Student: The target is an MmcQ/YjbR family DNA-binding protein from a Verrucomicrobiales bacterium, and the design is a 72-residue minibinder.

Target sequence: MVDSKPVQFIRGTATALPEVEEGSVCNKTAFKAGKKNFLFLGSDGEGYDVKLKLQESLEEAAEFSTGQGESINVGSNGWVDLEFSHDKSLPQPVLVRWIRESYQLLVPRKLHSKLEGN

Starting binder: QRRLDDDDLTDAERAARYRRAMRRFMARLRAYGPRIAREFLRRYGGALIQSAEGGNVDILDMLDHELDKLAQ

Structure prediction before any mutation:
């Protein structure tokens, strides 16, 4: 199955971050760096879902819980679920910021500067 | 040679942190009763096993969120 455009964008955004590897958790793609998972991406014929962790952007995410057919669930521990049909997505700049925030929260800072380790 | 990526914990410290988190998680899971526990394990048992294989508290933390959702 070919990934939809939104799914391709999410995958590309995640893999552009330093030291990212793909794995699998419960049939969802798990993106990790330094053995820390920061993004989970699921996709099927109905749509796609994204799980990531936020701190600074939690209020922003809660305000996105209404609107254009997306479903957003903000957890009390900072994990946020986003569910979309394949023809819908958050604005790309918002998703890039949230994916980056999740990475920064969960992946050790030394991996952020791994460019020095080469 | 690839450097070891970690959060500056020893293996023993990482294992201890994971065991504490897992103990708390299992207590919460049991507190919801057998119907919720069976449904959670049906959906997320694989992820729970993966968290244990790596001592991975971030997967377990995400699963805490999934348990809250299931119990609503």
């Amino acid at each position: 199955m070919v990934d939809s455009k939104p799914v391709q964008f999410i995958r590309g955004t995640a893999t552009a971050l330093p030291e990212v590897e793909e794995g699998s958790v419960c049939n969802k793609t798990a993106f990790k760096a330094g053995k820390k998972n920061f993004l989970f991406l699921g996709s099927d014929g109905e749509g796609y879902d994204v799980k990531l962790k936020l701190q600074e952007s939690l209020e922003e995410a809660a305000e996105f819980s209404t609107g254009q057919g997306e479903s957003i669930n903000v957890g009390s521990n900072g994990w946020v679920d986003l569910e979309f049909s394949h023809d819908k997505s958050l604005p790309q700049p918002v998703l890039v910021r949230w994916i980056r925030e999740s990475y920064q929260l969960l992946v050790p800072r030394k991996l952020h500067s791994k460019l020095e380790g080469n | 040679q690839r450097r070891l990526d970690d959060d500056d914990l020893t293996d023993a410290e990482r294992a201890a942190r994971y065991r504490r988190a897992m103990r708390r998680f299992m207590a919460r899971l049991r507190a919801y009763g057998p119907r919720i526990a069976r449904e959670f394990l049906r959906r997320y048992g694989g992820a729970l096993i993966q968290s244990a294989e790596g001592g991975n508290v971030d997967i377990l933390d995400m699963l805490d969120h999934e348990l809250d959702k299931l119990a609503q």

Tutor: All the structures and binding effects we discuss are predicted by computation, not measured.

Student: What does R3→G do to the binder?

Tutor: Predicted binding is unchanged. R3 lies in the loop at the binder's N-terminus and has no lasting contact with the target here. Glycine has none either, so the starting sequence remains the working design.

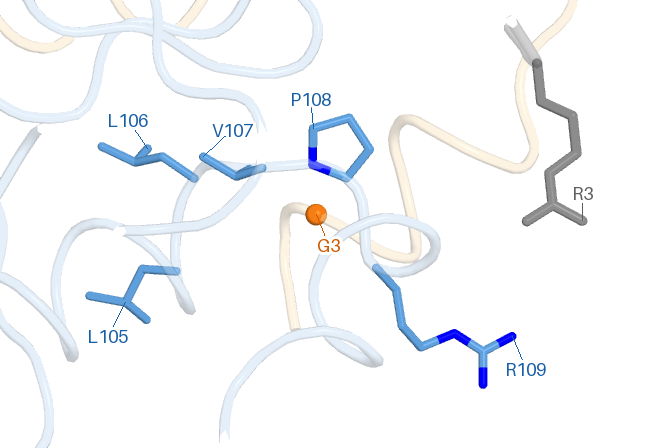
R3→G near target residues L105 to R109, with the old side chain in gray, the new one in orange and the target in blue. Here and below, any dashes link polar atoms that lie close in one sampled model; the discussion ignores those that don't recur across predictions.

Student: How about G46→R, in helix 2?

Tutor: It is computed to be neutral. Arginine adds a long, positively charged side chain, but like the glycine it finds no steady partner on the target. G46 stays.

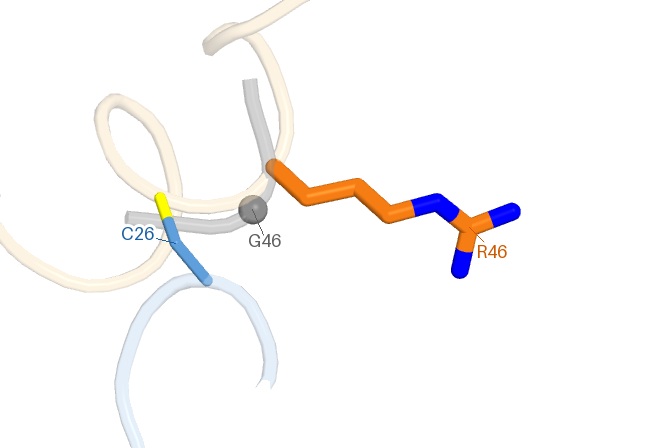
G46→R, shown with target C26.

Student: And D58→Q, in helix 3?

Tutor: Predicted binding is about the same. Both side chains rest against target K36 and N37 and hydrogen-bond to the N37 backbone. Glutamine gives up the bond to the N37 side chain, while binder I59 leaves N37 and binder H65 settles against target D81. The negative charge seems dispensable here, though the working design keeps D58.

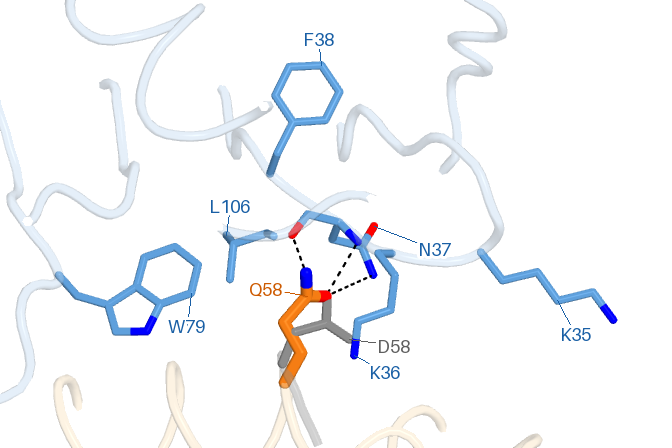
D58→Q among target residues including K36, N37 and W79.

Student: What happens with K69→L, further along that helix?

Tutor: This mutant also leaves predicted binding unchanged. K69 lies against target N73 and D81 and forms a salt bridge with D81, but it is also near the like charge of target K51. Leucine keeps only the N73 contact. Losing an attraction and a repulsion together may roughly balance out, and K69 is retained.

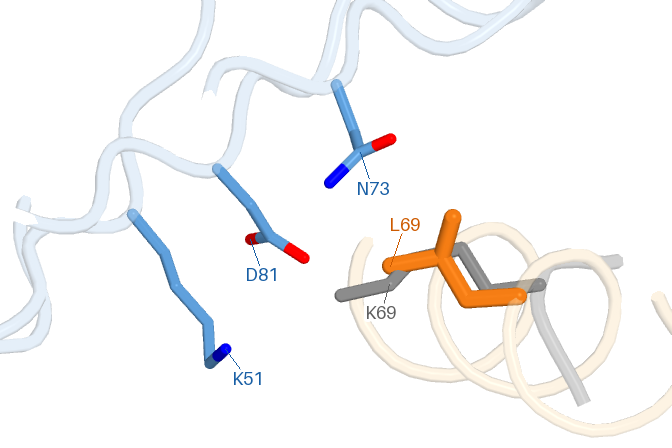
K69→L beside target K51, N73 and D81.

Student: What about E66→D, also in helix 3?

Tutor: There is no real change in predicted binding. E66 forms a salt bridge with target K51 while sitting close to the negative target D81. The shorter aspartate keeps the bridge without that close approach, and binder Q50 gains a hydrogen bond to the backbone of target C26. Either acid appears to serve, and E66 stays.

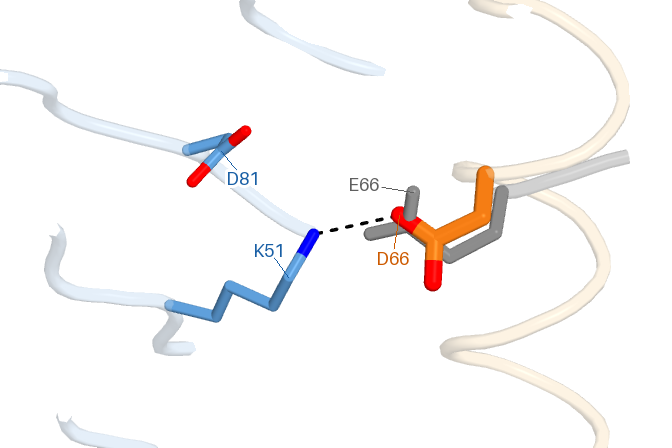
E66→D with target K51 and D81.

Student: How does N56→D fare, in the loop before helix 3?

Tutor: It is computed to be neutral and is not kept. N56 hydrogen-bonds to the backbone of target K35, whereas aspartate only grazes K35, K36 and N37. Binder D58 also loses its hydrogen bonds to N37 and gains contact with target L106. That suggests this particular polar network is not essential.

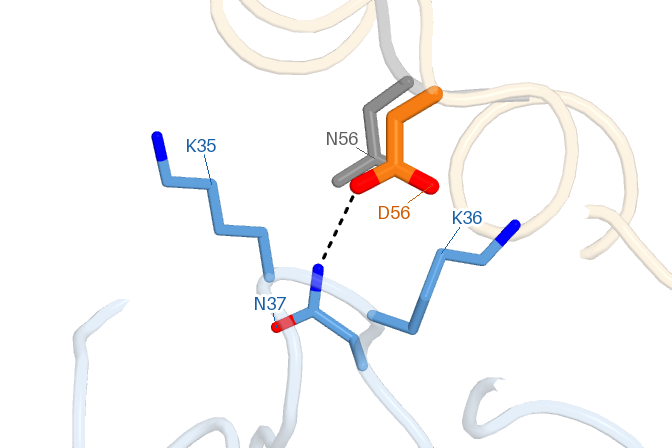
N56→D next to target K35, K36 and N37.

Student: And R43→I, in helix 2?

Tutor: Predicted binding is unchanged. Arginine and isoleucine both merely brush target C26, so exchanging charge for a hydrophobic group alters little at the interface. R43 remains.

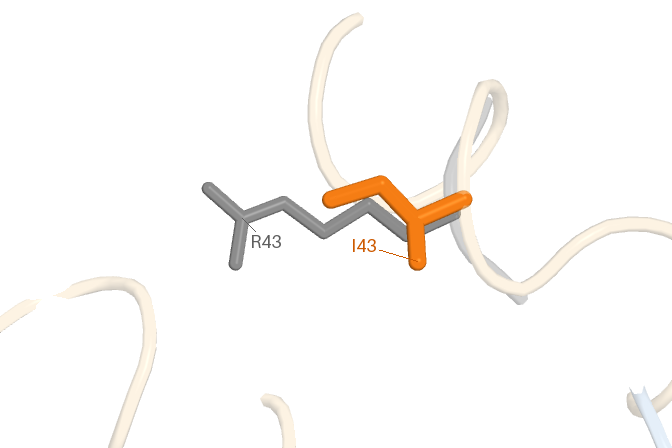
R43→I, with no target residue near enough to draw.

Student: What does E66→Y give?

Tutor: That mutation is computed to be unfavorable. The mutant has no reliably predicted placement on the target, so I can't describe the tyrosine's contacts. A bulky, neutral ring cannot replace the salt bridge to target K51, and since aspartate is tolerated, the lost charge or the added bulk may be responsible. We keep E66.

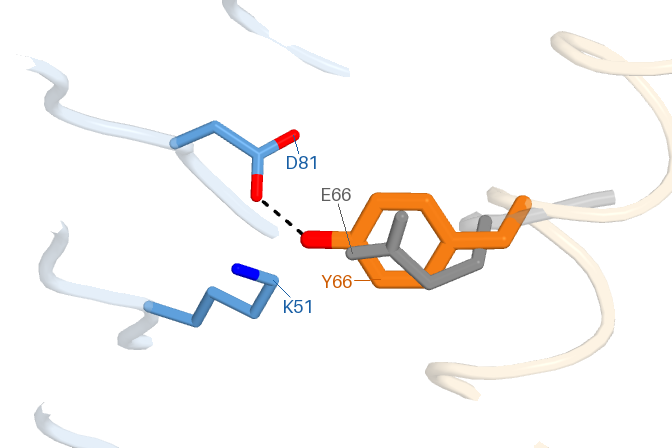
E66→Y, shown with target K51 and D81.

Student: What about R3→N?

Tutor: Predicted binding stays about level. Asparagine makes a glancing contact with target L105, where arginine has no steady partner. The starting sequence is still the working design.

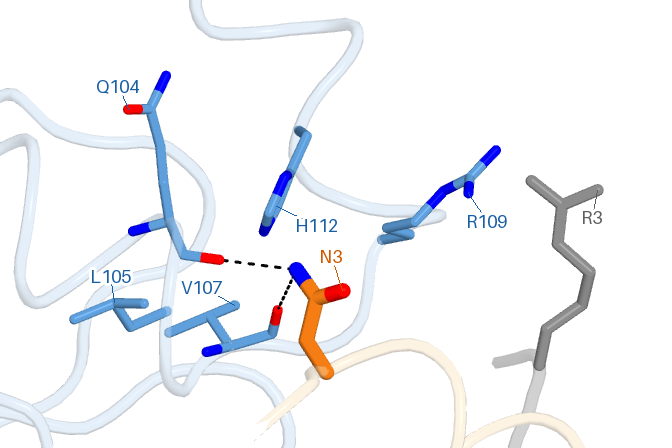
R3→N near target Q104, L105, V107 and R109.

Student: How does G55→N do, in the loop between helices 2 and 3?

Tutor: Predicted binding is improved, and this mutant becomes the working design. Neither residue has a steady contact with the target, so the contacts don't explain the gain. Asparagine can adopt some of the turn conformations that glycine favors while being less flexible, so it might steady the loop, but that is a guess.

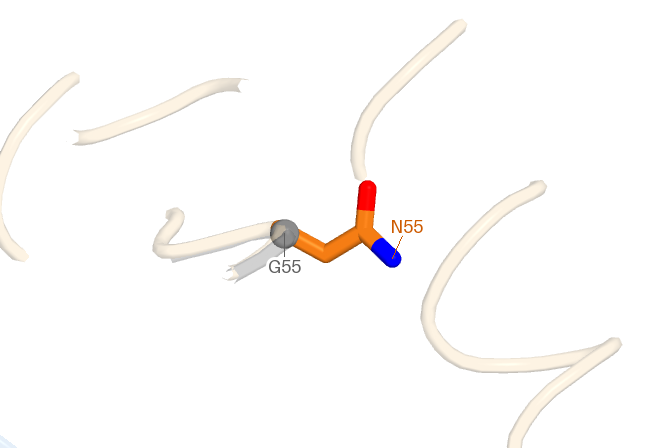
G55→N, with no target residue within drawing range.

Student: With N55 in place, what does H65→L do in helix 3?

Tutor: It is computed to be favorable and joins the working design. H65 lies against target W79 and hydrogen-bonds to target D81. Leucine gives up that bond and nestles against K51, W79 and D81. A nonpolar side chain plausibly suits the tryptophan ring and the aliphatic stem of the lysine.

Other contacts rearrange too. Binder Y44 meets target C26, binder I59 meets target V25, and binder D58 trades contact with target K36 for W79. Binder D61 loses its salt bridge to target K53 and its backbone hydrogen bond to target N77. The benefit may therefore come partly from how the whole helix sits.

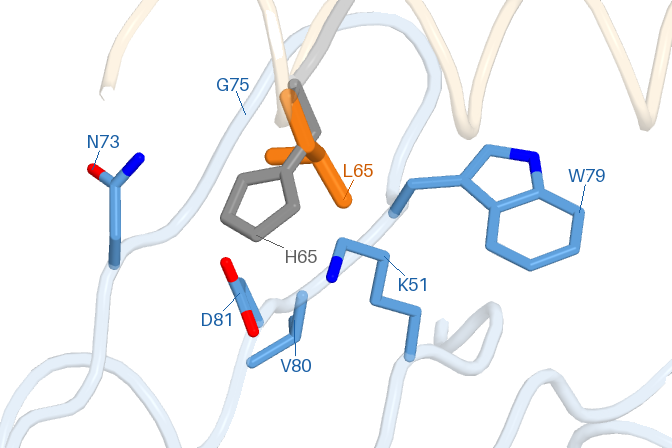
H65→L among target residues including K51, W79 and D81.

Student: What about I59→N, near the start of helix 3?

Tutor: Predicted binding is greatly reduced. I59 sits against the hydrophobic target residues V25 and F40. Asparagine abandons both and hydrogen-bonds to target N37 instead, while binder D58 loses a hydrogen bond to N37 and binder M62 loses touch with target K28. The new bond is apparently poor compensation for uncovering a nonpolar patch, so I59 stays.

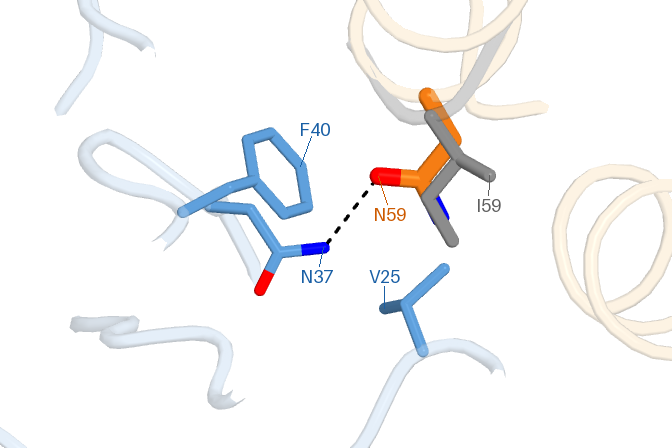
I59→N with target V25, N37 and F40.

Student: And D61→V, in the same helix?

Tutor: This one is computed to be neutral. D61 touches and hydrogen-bonds to target N77 and W79, and valine keeps only a nonpolar contact with W79. Binder N56 gains a hydrogen bond to target N37 as binder D58 loses one, and both D58 and binder L65 come away from W79. The position tolerates losing its acid, but valine is not carried forward.

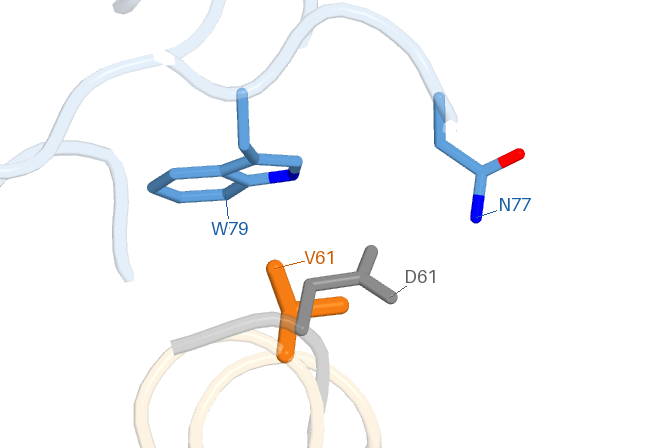
D61→V beside target N77 and W79.

Student: What if it is D61→N?

Tutor: Predicted binding is improved, and N61 enters the working design. Asparagine keeps a hydrogen bond to target N77 and still leans on W79, though it no longer hydrogen-bonds to that ring. Valine also removes the charge without any gain, so the advantage may lie in being neutral while still bonding to N77.

Binder D58 loses a hydrogen bond to target N37, and the binder's N-terminal loop engages the target. Binder R3 bonds to the backbone of target Q104 and contacts L105, and binder D5 meets target P108. These new contacts may contribute, though the local chemistry doesn't explain why they appear.

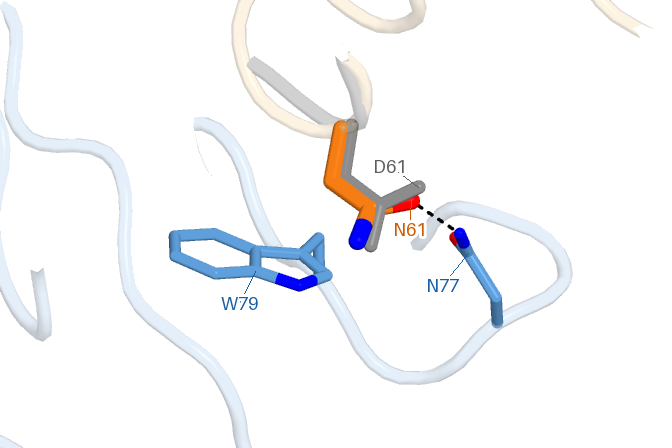
D61→N beside target N77 and W79.

Student: How does A47→L turn out, in helix 2?

Tutor: It is computed to be strongly unfavorable. A47 only skims target V25 and C26, and leucine presses against both. Meanwhile binder R3 loses target Q104 and L105, and binder D5 loses contact with target R109. More hydrophobic contact sounds attractive, but the larger side chain may wedge the partners apart where there is little room. Alanine stays.

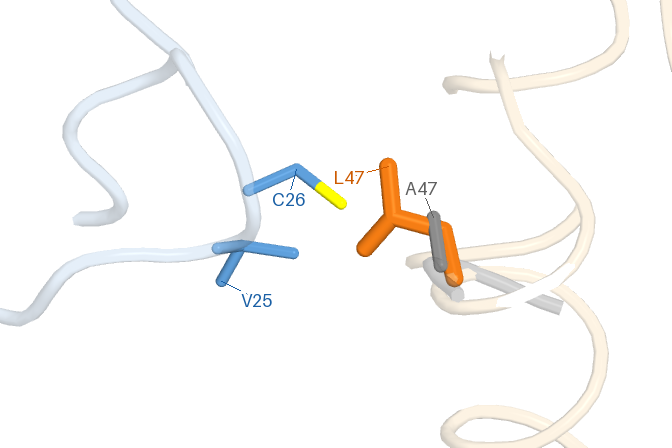
A47→L facing target V25 and C26.

Student: What does L65→V do?

Tutor: Predicted binding is reduced. In the working design, L65 contacts target K51, W79, V80 and D81, and the shorter valine misses V80. Binder D58 also loses contact with target W79, and binder E66 with target K28. Valine probably fills the site less well, and its branching close to the backbone is less suited to a helix. L65 is retained.

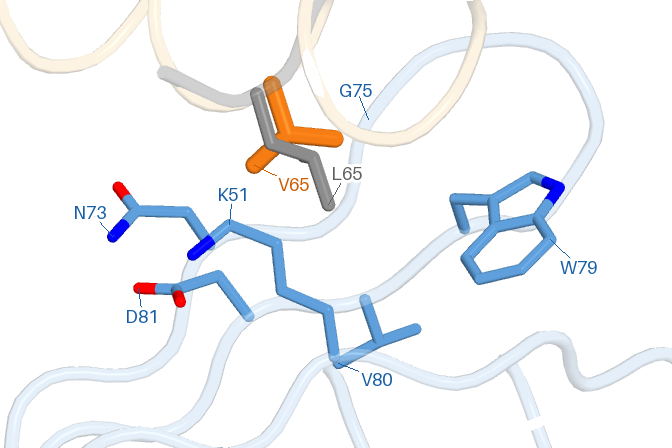
L65→V among target residues including K51, W79, V80 and D81.

Student: And L65→D?

Tutor: The mutation is computed to be very unfavorable. Aspartate leaves target K51, V80 and D81 and lies against G75, N77 and W79. It hydrogen-bonds to the N77 side chain and to the backbone of S76, N77 and W79. Binder D64 also bonds to target N77, but binder D5 loses its hold on target P108 and R109.

The new bonds apparently cannot make up for leucine's nonpolar fit, and an acid may be unwelcome near target D81. The working design keeps L65.

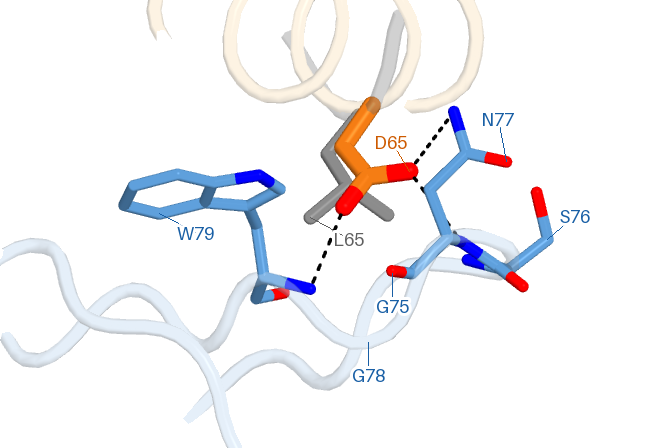
L65→D alongside target residues G75 to W79.

Student: What about M62→E, in helix 3?

Tutor: Predicted binding drops sharply, so M62 stays. Methionine lies among target V25, K28, F40 and K51. Glutamate forms a salt bridge with K28 and still touches F40 and K51, but loses V25. The binder shifts on the target, and its R3 loses contact with target Q104 and L105. The nearby lysines make an acid look sensible, yet burying a charge against F40 probably costs more than the bridge returns.

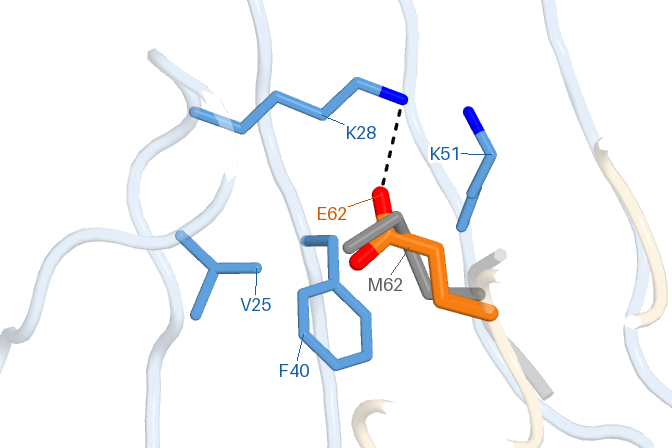
M62→E with target V25, K28, F40 and K51.

Student: Which design comes out best overall?

Tutor: The one carrying G55→N/D61→N/H65→L. Its predicted binding is greatly improved over the start, and its interface is modelled with confidence.

Final binder: QRRLDDDDLTDAERAARYRRAMRRFMARLRAYGPRIAREFLRRYGGALIQSAEGNNVDILNMLDLELDKLAQ

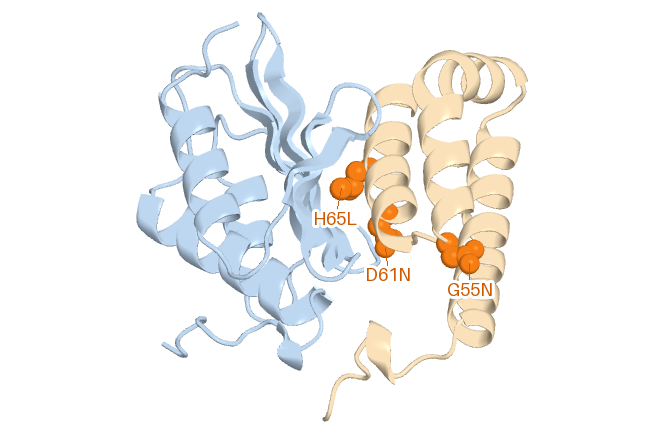
The final complex, with the target in pale blue, the binder in pale orange and the side chains that differ from the start as orange spheres.

Student: So what does this target want from a binder?

Tutor: The predictions favor a hydrophobic face on helix 3, laid across the target's strands. Binder I59 covers target V25 and F40, binder M62 reaches between those residues and target K28 and K51, and binder L65 lies against target K51, W79, V80 and D81. At 65, leucine does better than histidine, valine or aspartate.

Around that core, they favor asparagine at binder position 61, bonding to target N77, and an acid at 66, paired with target K51 and, in the final model, K28. Asparagine is also preferred at 55, for reasons the contacts don't reveal. Binder positions 3, 43, 46, 56, 58 and 69 tolerate the mutations tried in the starting design. The N-terminal loop reaches target Q104 to K110 only later, though, so R3 may matter more in the final one.

The predictions argue against bulk at binder position 47, tyrosine at 66, and polar or charged replacements at 59, 62 and 65. At those core positions, even mutants that gain a hydrogen bond or salt bridge are computed to bind far less well.